The target is a bacterial RidA family protein.

Target sequence: MKRTPVNPTEWGLQWSMNQAEIVEGLSRYLHFSGQVALEADPGSEMGIRVVGEGDFRTQFQAALDNIDEILRTASMSRSNLLSLRFFTTDVDAVMTNYDVYAHWIADAGITPPQTLLGVTRLALPELLIEIEATAGD

Starting minibinder sequence: DKNDYEPLKFSSNNFELSENLTAVVNIVLYKKGDELYLSLMIPAVRTKNGKKRTTAYTYTYKVEEEEAEEVAEEATKKALEEIKAQ

Predicted starting complex, target first:
């Protein structure tokens, strides 16, 4: 797989994101469900619980950790990420915790395209951030 | 080449400047042709009366390779001092 940044403007580089990327020699696409701060809770009614309730930074890290686990299960790494979408009930919290994502993506040496959207609510009211990714190799 | 701008290096650091003021300093070193640029983008969130307000501060410098790290450090220090003084 080869990626080529496409930046007709410098806008977005300050967010560690290219405006677009050309991807060549890709054989497989990995398409993610949205990742949120949940963990197994076999003793609960739903079998799951929210991690880091009221704690945006913890939830942000947990969602990224879940992406890492899916990548590992698929025999891929962060360097295979093609794009990310951030859905949040608190856009300011993303901005004040952006170093979490920036350090996480910098370890892979890539600057994939990304989208940040504010939403009214996620699937559970305690959830603050959901991350949808795509990857390939 | 299909791109005019090429990112070379990125960093991001969180600063709690006071109880009610947090800033994240995002720094990118990038080039356009033979020209090298350093850009800081700093979202700062102030909390007043329980309400948050975000202001983004942007600084861009044309630099030489050998001075880039010094410029980044000096610019960060100056920007944070200015943001805290507001």
């Amino acid at each position: 797989m080869k990626r080529t940044p496409v930046n007709p403007t410098e806008w977005g580089l300050q967010w560690s994101m290219n405006q677009a990327e050309i991807v060549e020699g890709l054989s497989r696409y990995l398409h993610f469900s949205g990742q949120v701060a949940l963990e197994a809770d076999p003793g609960s009614e739903m079998g799951i619980r929210v991690v880091g309730e009221g704690d945006f930074r913890t939830q942000f890290q947990a969602a990224l950790d879940n992406i890492d686990e899916i990548l590992r299960t698929a025999s891929m790494s962060r360097s295979n990420l093609l794009s990310l979408r951030f859905f949040t009930t608190d856009v300011d919290a993303v901005m004040t915790n952006y170093d979490v994502y920036a350090h996480w993506i910098a370890d892979a040496g890539i600057t994939p395209p990304q989208t940040l959207l504010g939403v009214t609510r996620l699937a559970l009211p305690e959830l603050l951030i959901e991350i949808e990714a795509t990857a390939g190799d | 080449d299909k791109n005019d701008y090429e990112p070379l290096k990125f960093s991001s650091n969180n600063f709690e400047l006071s109880e009610n003021l947090t800033a994240v300093v995002n720094i990118v070193l990038y080039k356009k042709g033979d020209e090298l640029y350093l850009s800081l983008m700093i979202p700062a969130v102030r909390t007043k009366n329980g309400k948050k307000r975000t202001t983004a501060y942007t600084y861009t410098y044309k630099v030489e390779e050998e001075e880039a790290e010094e410029v980044a450090e000096e610019a960060t220090k100056k920007a944070l001092e200015e943001i805290k003084a507001q």

Every structure and outcome described here comes from computational prediction, and none has been measured.

## Step 1: Pro7→Met/Phe10→Ser

For the Pro7→Met/Phe10→Ser variant, the predicted affinity holds steady. Both replacements lie in the binder's first strand. Pro7 rests against the target's Leu13, whereas Met7 reaches its Thr111. Binder Phe10 covers target Gln14, Trp15, Ser16 and Ala102, while the small serine only grazes Ser16. Either the ring contributes little or the methionine makes up for it. The starting design remains the baseline, the best design so far and the one on which the next step builds.

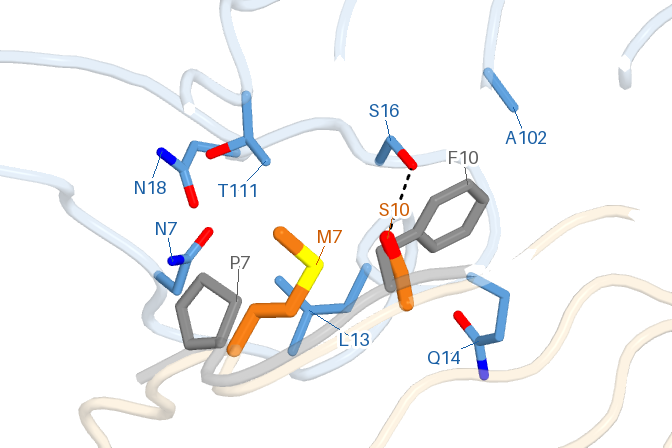
Pro7→Met/Phe10→Ser, with old side chains in gray, new ones in orange and target residues, including Leu13, Ser16 and Thr111, in blue. Dashes in these pictures mark polar contacts in a single prediction; the discussion ignores those that don't recur across predictions.

## Step 2: Asn14→Arg

Carrying Asn14→Arg, the design is predicted to bind more strongly than the baseline. At this first-strand position, both side chains hydrogen-bond to the backbone of target Thr96, but arginine also lies against target Asp99. A long, positive side chain plausibly suits that acidic neighbor well enough to offset the like charge of the target's nearby Arg57. This variant becomes the baseline.

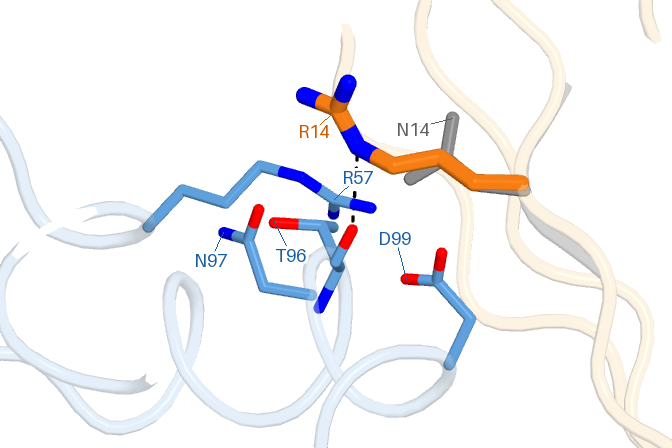
Asn14→Arg beside target Arg57, Thr96, Asn97 and Asp99.

## Step 3: Tyr5→Asn/Val28→Trp

Against the target, the Tyr5→Asn/Val28→Trp form is predicted to perform worse than the baseline. Tyr5, in the binder's N-terminal loop, lies along target Pro8, Thr9 and Glu10, and Val28, in its second strand, meets target Leu13 and Gln14. The variant cannot be placed reliably, so its contacts are unknown. Loss of the tyrosine ring or crowding by tryptophan could be responsible, and neither replacement is kept.

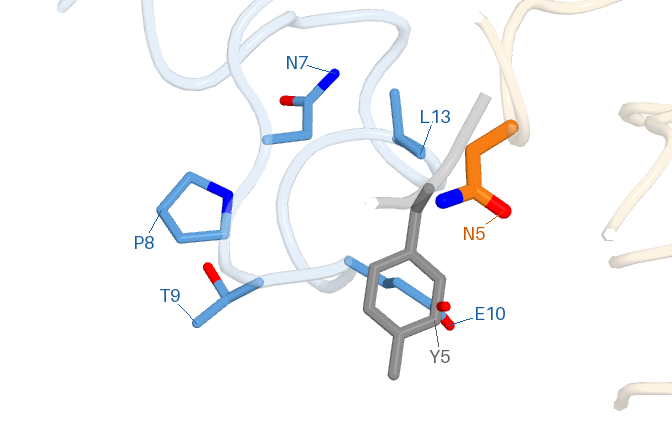
Tyr5→Asn with target Asn7, Pro8, Thr9 and Glu10.

## Step 4: Arg14→Ser

With Arg14→Ser in the binder, the modelled complex appears less stable than the baseline. No dependable binding arrangement emerges, but serine is probably too short to reach both the Thr96 backbone and Asp99 on the target as arginine does. Because this replacement is made alone, it directly supports the value of binder Arg14, which stays.

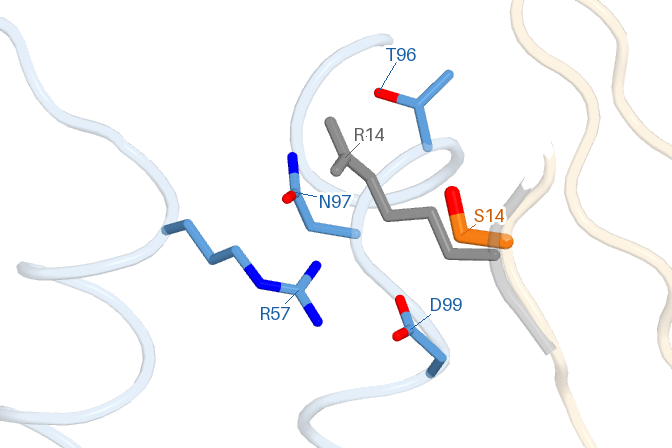
Arg14→Ser near target Arg57, Thr96 and Asp99.

## Step 5: Phe10→Ala/Ser12→His

The binder receives Phe10→Ala/Ser12→His, and predicted binding is essentially unchanged. Alanine gives up the ring's contacts and only brushes target Ser16. Binder Ser12 hydrogen-bonds to the backbone of target Asp99; histidine bonds to target Ser16 instead and fits against Trp15, Asp99 and Ala102. The larger residue may fill some of the space that the phenylalanine vacates. With no net gain, the baseline stands.

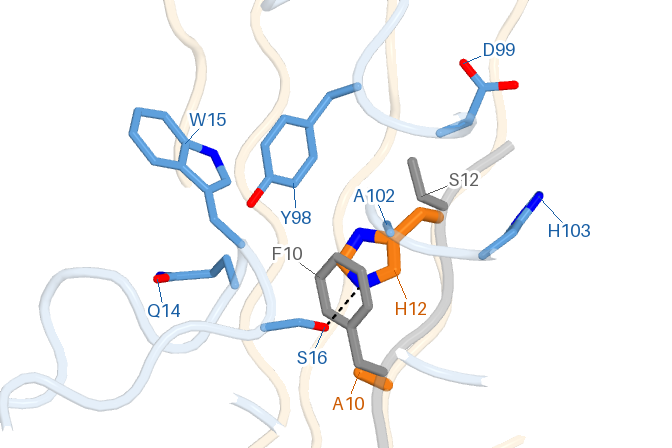
Phe10→Ala/Ser12→His among target Trp15, Ser16, Asp99, Ala102 and His103.

## Step 6: Tyr30→Asn/Thr54→His

For the Tyr30→Asn/Thr54→His variant, the computed affinity declines sharply. In the baseline, second-strand Tyr30 leans on target Glu10 and Leu13, and fourth-strand Thr54 hydrogen-bonds to target Asp92. The variant has no trustworthy placement. Asparagine offers much less surface than tyrosine, and histidine may not reproduce the geometry of the threonine hydroxyl, but these effects cannot be separated. Both replacements are dropped.

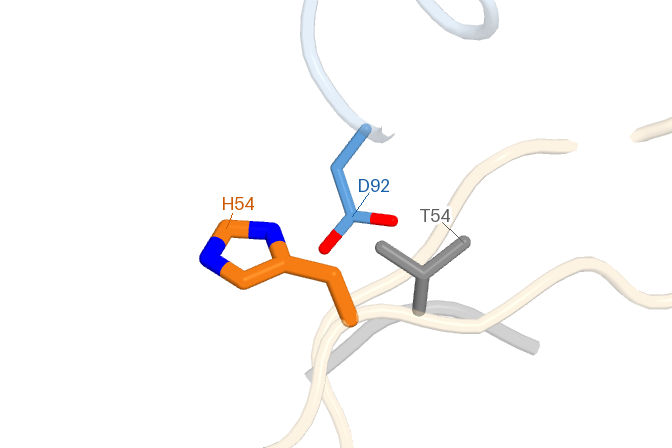
Thr54→His beside target Asp92, with the variant laid onto the baseline's pose.

## Step 7: Tyr37→Phe/Met41→Thr

In the prediction, the Tyr37→Phe/Met41→Thr form performs on a par with the baseline. Both positions are in the binder's third strand, where residue 37 makes no lasting target contact with either ring. Threonine at 41 keeps methionine's contacts with target Gln14 and Trp15, and binder Pro43 also comes against that tryptophan. A shorter side chain seems adequate here, but the baseline is retained.

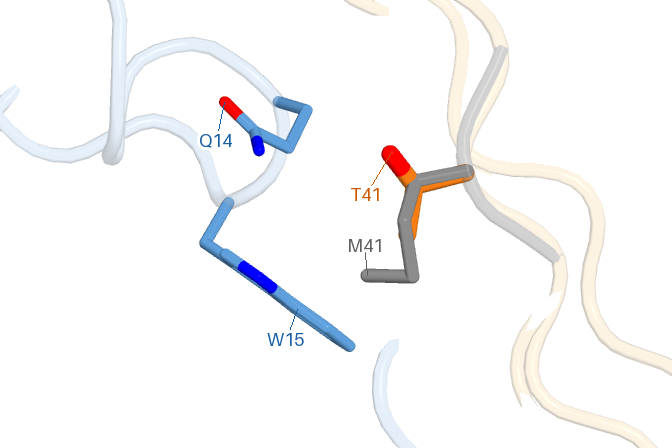
Met41→Thr with target Gln14 and Trp15.

## Step 8: Tyr5→Pro

With Tyr5→Pro in the binder's loop, the modelled complex appears as stable as the baseline. Proline has no amide hydrogen, and the backbone-to-backbone hydrogen bond with target Asn7 disappears, as does the contact with target Pro8. It still touches the target's Asn7, Thr9 and Glu10, while binder Lys32 gains a salt bridge to that glutamate, which may compensate. The aromatic ring thus looks dispensable, although proline is not carried forward.

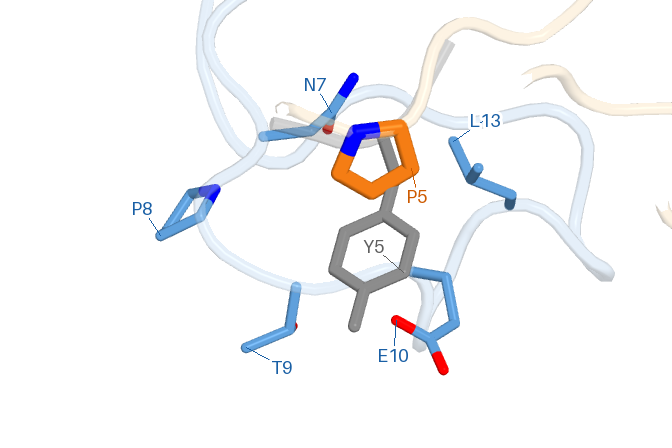
Tyr5→Pro alongside target Asn7, Pro8, Thr9 and Glu10.

## Step 9: Tyr5→Leu/Tyr30→Gln

The next change is Tyr5→Leu/Tyr30→Gln, and the expected outcome for binding is a decline. Both binder tyrosines adjoin target Glu10 in the baseline, and without them the binder's position is uncertain. Since position 5 tolerates proline, suspicion falls more on the loss of Tyr30, though leucine could carry its own cost. The pair is discarded.

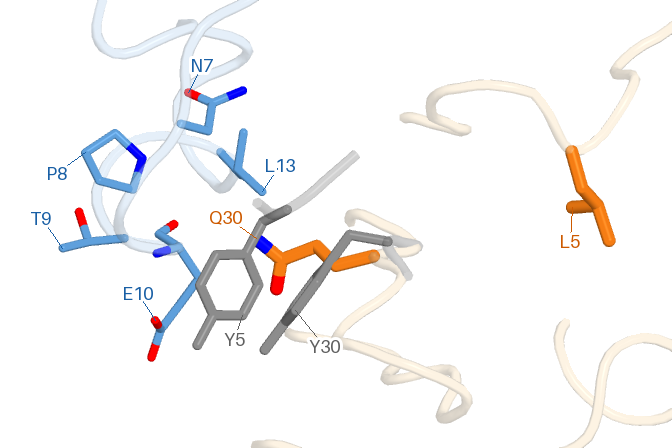
Tyr5→Leu/Tyr30→Gln laid onto the baseline's pose, near target Pro8, Glu10 and Leu13.

## Step 10: Asp4→Asn/Val28→Ala

For the Asp4→Asn/Val28→Ala variant, the predicted affinity improves. In the binder's loop, Asp4 hardly reaches target Asn7, whereas asparagine hydrogen-bonds to the backbone of target Pro5 and Asn7 and touches Val6. An amide can donate hydrogen bonds that a carboxylate cannot, which may explain the difference.

Binder Ala28 draws back from target Leu13 and Gln14, while the binder's Pro7 gains contacts with target Pro5 and Thr111, and its Phe10 with target Tyr98. The smaller residue may let the sheet settle differently. Neither replacement can be credited alone, and both enter the baseline.

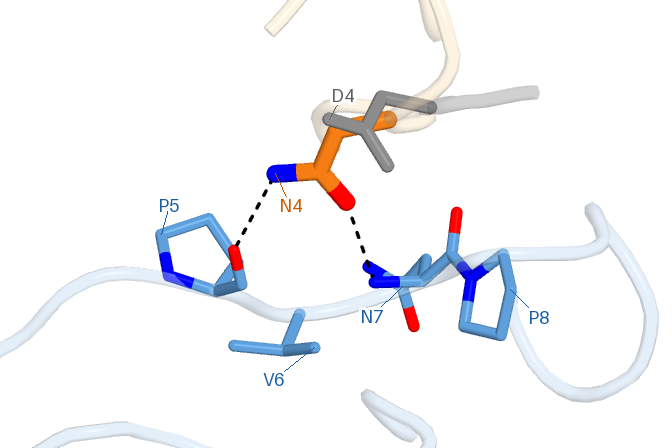
Asp4→Asn next to target Pro5, Val6 and Asn7.

## Step 11: Asn4→Tyr/Pro43→Tyr

Against the target, the Asn4→Tyr/Pro43→Tyr form is expected to match the baseline. Binder Tyr4 keeps the hydrogen bond to target Pro5 but loses the one to Asn7. In the third strand, Tyr43 gives up proline's contact with target Trp15, stays against Met95, reaches Thr96 and hydrogen-bonds to Asp92. Gains and losses may cancel, so new contacts need not mean a better design. The baseline is unchanged.

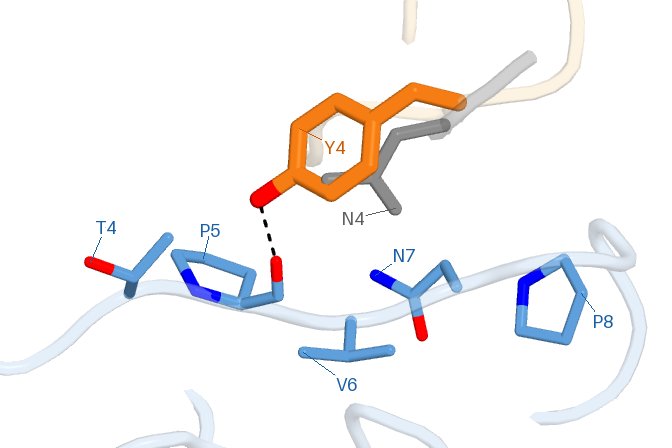
Asn4→Tyr with target Pro5, Val6 and Asn7.

## Step 12: Asn4→His/Val45→Gln

With Asn4→His/Val45→Gln, the computed complex appears more stable than the baseline. Histidine preserves asparagine's hydrogen bonds to the backbone of target Pro5 and Asn7, and now fits against both residues as well as Val6. Binder residue 45, in the third strand, touches target Thr96 before and after. The visible change is at position 4, where a polar ring seems to combine bonding with packing, but glutamine may contribute too. Both are carried forward.

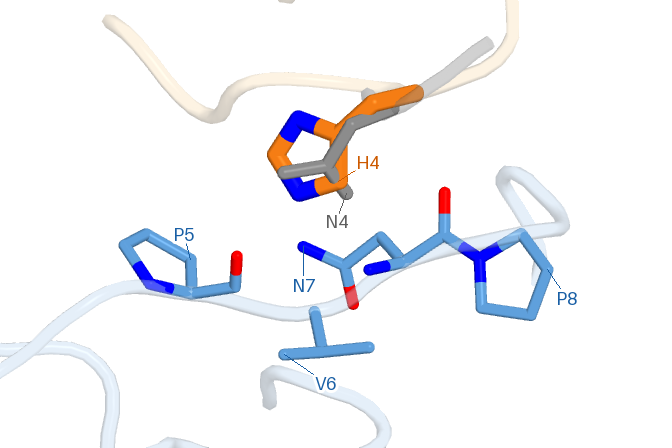
Asn4→His beside target Pro5, Val6, Asn7 and Pro8.

## Step 13: Arg14→Glu/Ala28→Trp

The binder takes on Arg14→Glu/Ala28→Trp, and the result is a large decline in predicted binding. Glutamate holds none of arginine's contacts, perhaps because target Asp99 repels it. Tryptophan presses against target Gln14, Trp15, Ser16 and Tyr98, but the binder shifts and its His4 loses hold of target Pro5 and Val6. The bulky ring may be gaining local contacts at the expense of the overall fit. Neither replacement is kept.

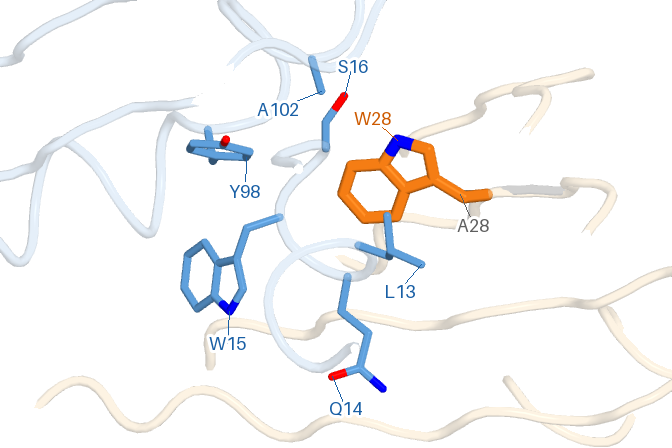
Ala28→Trp among target Gln14, Trp15, Ser16 and Tyr98, with the old binder laid onto the new pose.

## Step 14: Ser12→Leu/Thr54→His

For the Ser12→Leu/Thr54→His variant, the modelled affinity falls steeply. The replacements remove the binder hydroxyls that bond to the target's Asp99 backbone and to its Asp92, and no reliable complex is obtained. Thr54→His is shared with the large loss in step 6, which makes it a suspect, although leucine's inability to form side-chain hydrogen bonds could also matter. The baseline stays.

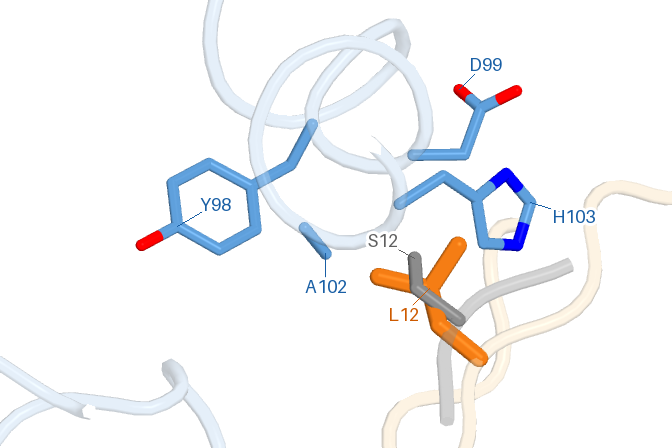
Ser12→Leu near target Tyr98, Asp99, Ala102 and His103.

## Step 15: Phe10→Gln

Carrying Phe10→Gln, the design is predicted to bind about as well as the baseline. Glutamine touches target Ser16 and Thr111 in place of the ring's broad patch, while binder Asn26 and Ala28 close in on target Gln14. This single replacement supports what steps 1 and 5 suggest: the phenylalanine matters less than its contacts imply. Glutamine offers no advantage, however, and is not adopted.

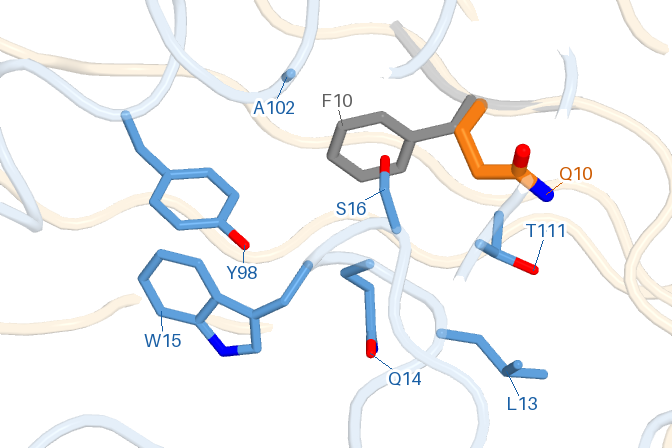
Phe10→Gln with target Gln14, Trp15, Ser16 and Thr111.

## Step 16: Phe10→Gly/Val24→Ser

The Phe10→Gly/Val24→Ser form is computed to perform worse against the target than the baseline. Glycine makes no persistent contact, while second-strand Ser24 still meets target Thr96. Binder Gln45 loses that threonine, and binder Arg14 moves from target Asp99 toward Arg57 and Asn97. Since position 10 accepts other small residues, the cause may be glycine loosening the strand, the loss of valine's nonpolar surface, or both. The variant is set aside.

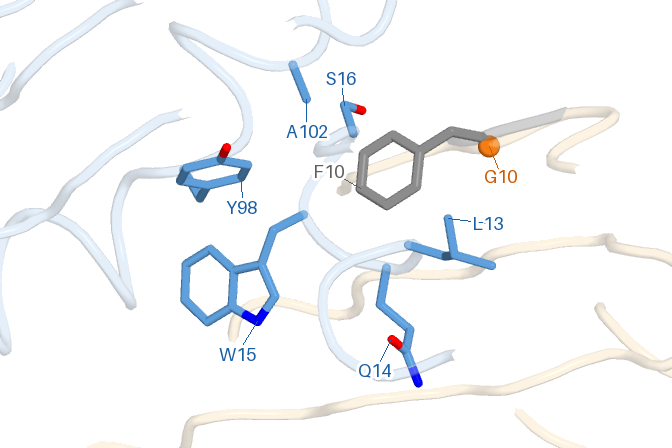
Phe10→Gly facing target Gln14, Trp15, Ser16, Tyr98 and Ala102.

## Step 17: Tyr5→Lys/Asn26→Met

With Tyr5→Lys/Asn26→Met, the predicted complex appears less stable than the baseline. Lysine retains the main-chain hydrogen bonds to target Asn7, and second-strand Met26 settles against target Gln14, Trp15 and Tyr98, which asparagine only skims. However, binder His4 loses its hydrogen bond to target Pro5, binder Pro7 leaves the same residue, and binder Phe10 parts from target Gln14. These indirect losses may outweigh the gains, and the baseline is kept.

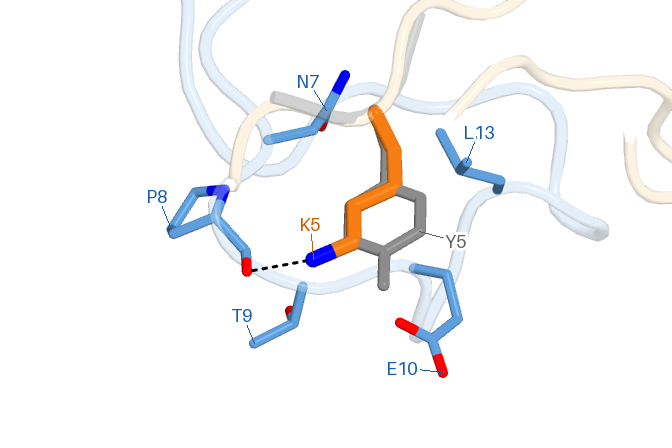
Tyr5→Lys along target Asn7, Pro8, Thr9 and Glu10.

## Step 18: His4→Gln/Tyr30→Gln

The binder is given His4→Gln/Tyr30→Gln, and predicted binding weakens. Gln4 holds on to target Asn7 but not Pro5 or Val6, and Gln30 keeps target Leu13 but not Glu10. Binder Ser39 also loses its packing against target Gln14. At both replaced positions, a flexible amide seems to cover less of the target than the ring does. Neither is retained.

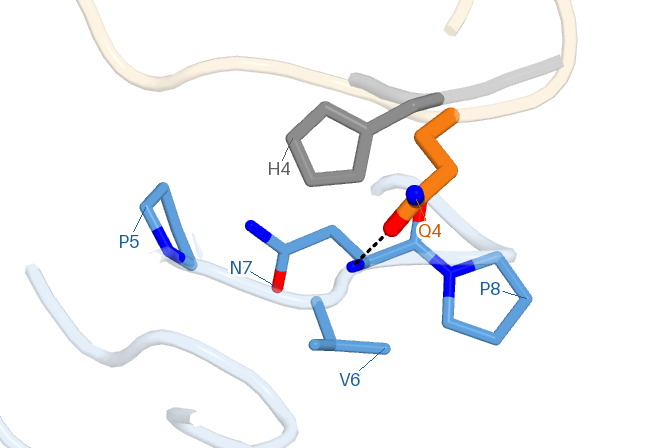
His4→Gln beside target Pro5, Val6 and Asn7.

## Step 19: Pro7→Glu/Arg14→Pro

For the Pro7→Glu/Arg14→Pro variant, the expected affinity drops far below the baseline's. The binder cannot be positioned with confidence, so any explanation rests on the old contacts. Glutamate would bring a charge to the target's nonpolar Pro5 and Leu13. Proline at 14 would give up arginine's reach to target Thr96 and Asp99 and could distort the first strand. The pair is rejected.

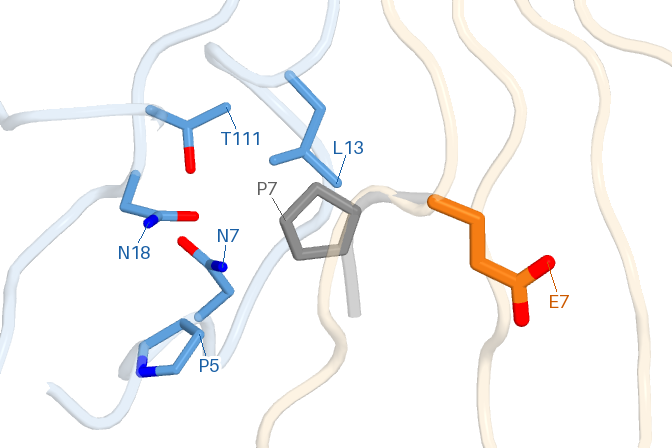
Pro7→Glu laid onto the baseline's pose, near target Pro5, Leu13 and Thr111.

## The resulting design

The best design is the one from step 12, which differs from the start by Asp4→His/Asn14→Arg/Val28→Ala/Val45→Gln. It ranks far above the start in predicted binding, and its interface is modelled with confidence.

Final sequence: DKNHYEPLKFSSNRFELSENLTAVVNIALYKKGDELYLSLMIPAQRTKNGKKRTTAYTYTYKVEEEEAEEVAEEATKKALEEIKAQ

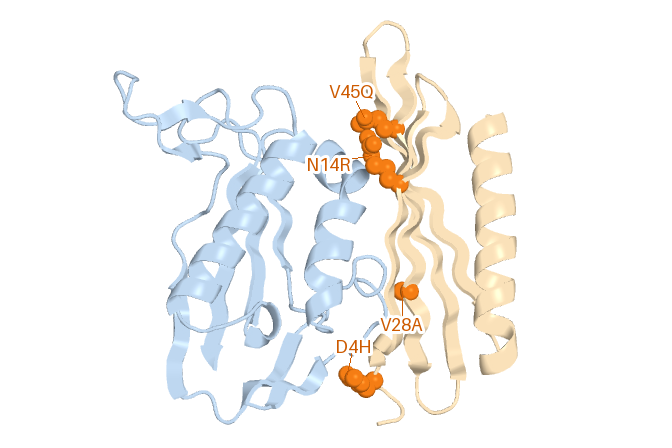
The whole final complex, with the target in pale blue, the binder in pale orange and side chains that differ from the start as orange spheres.

## What the predictions favor

Against the target's helical patch, the clearest preference is for arginine at binder position 14, long and positive enough to bond to the target's Thr96 backbone while lying beside its Asp99. The predictions also favor keeping binder Thr54 as a small hydroxyl partner for target Asp92, a hydrogen-bonding side chain at 12 and valine at 24, although that evidence comes from paired replacements.

Along the target's N-terminal stretch, they favor a side chain at binder position 4 that bonds to the backbone of both target Pro5 and Asn7, with histidine, accompanied by binder Gln45, doing best. They also favor a small residue at 28 and tyrosine at 30, covering target Glu10 and Leu13, again on paired evidence. Binder positions 10, 41 and 43 are more permissive, and position 5 accepts proline.

The replacements to avoid are serine at 14 and, judging from the pairs that fare worse, glutamate or proline there, tryptophan at 28, amides at 30 and histidine at 54. Glutamate at 7, glycine at 10, leucine at 12 and methionine at 26 also warrant caution.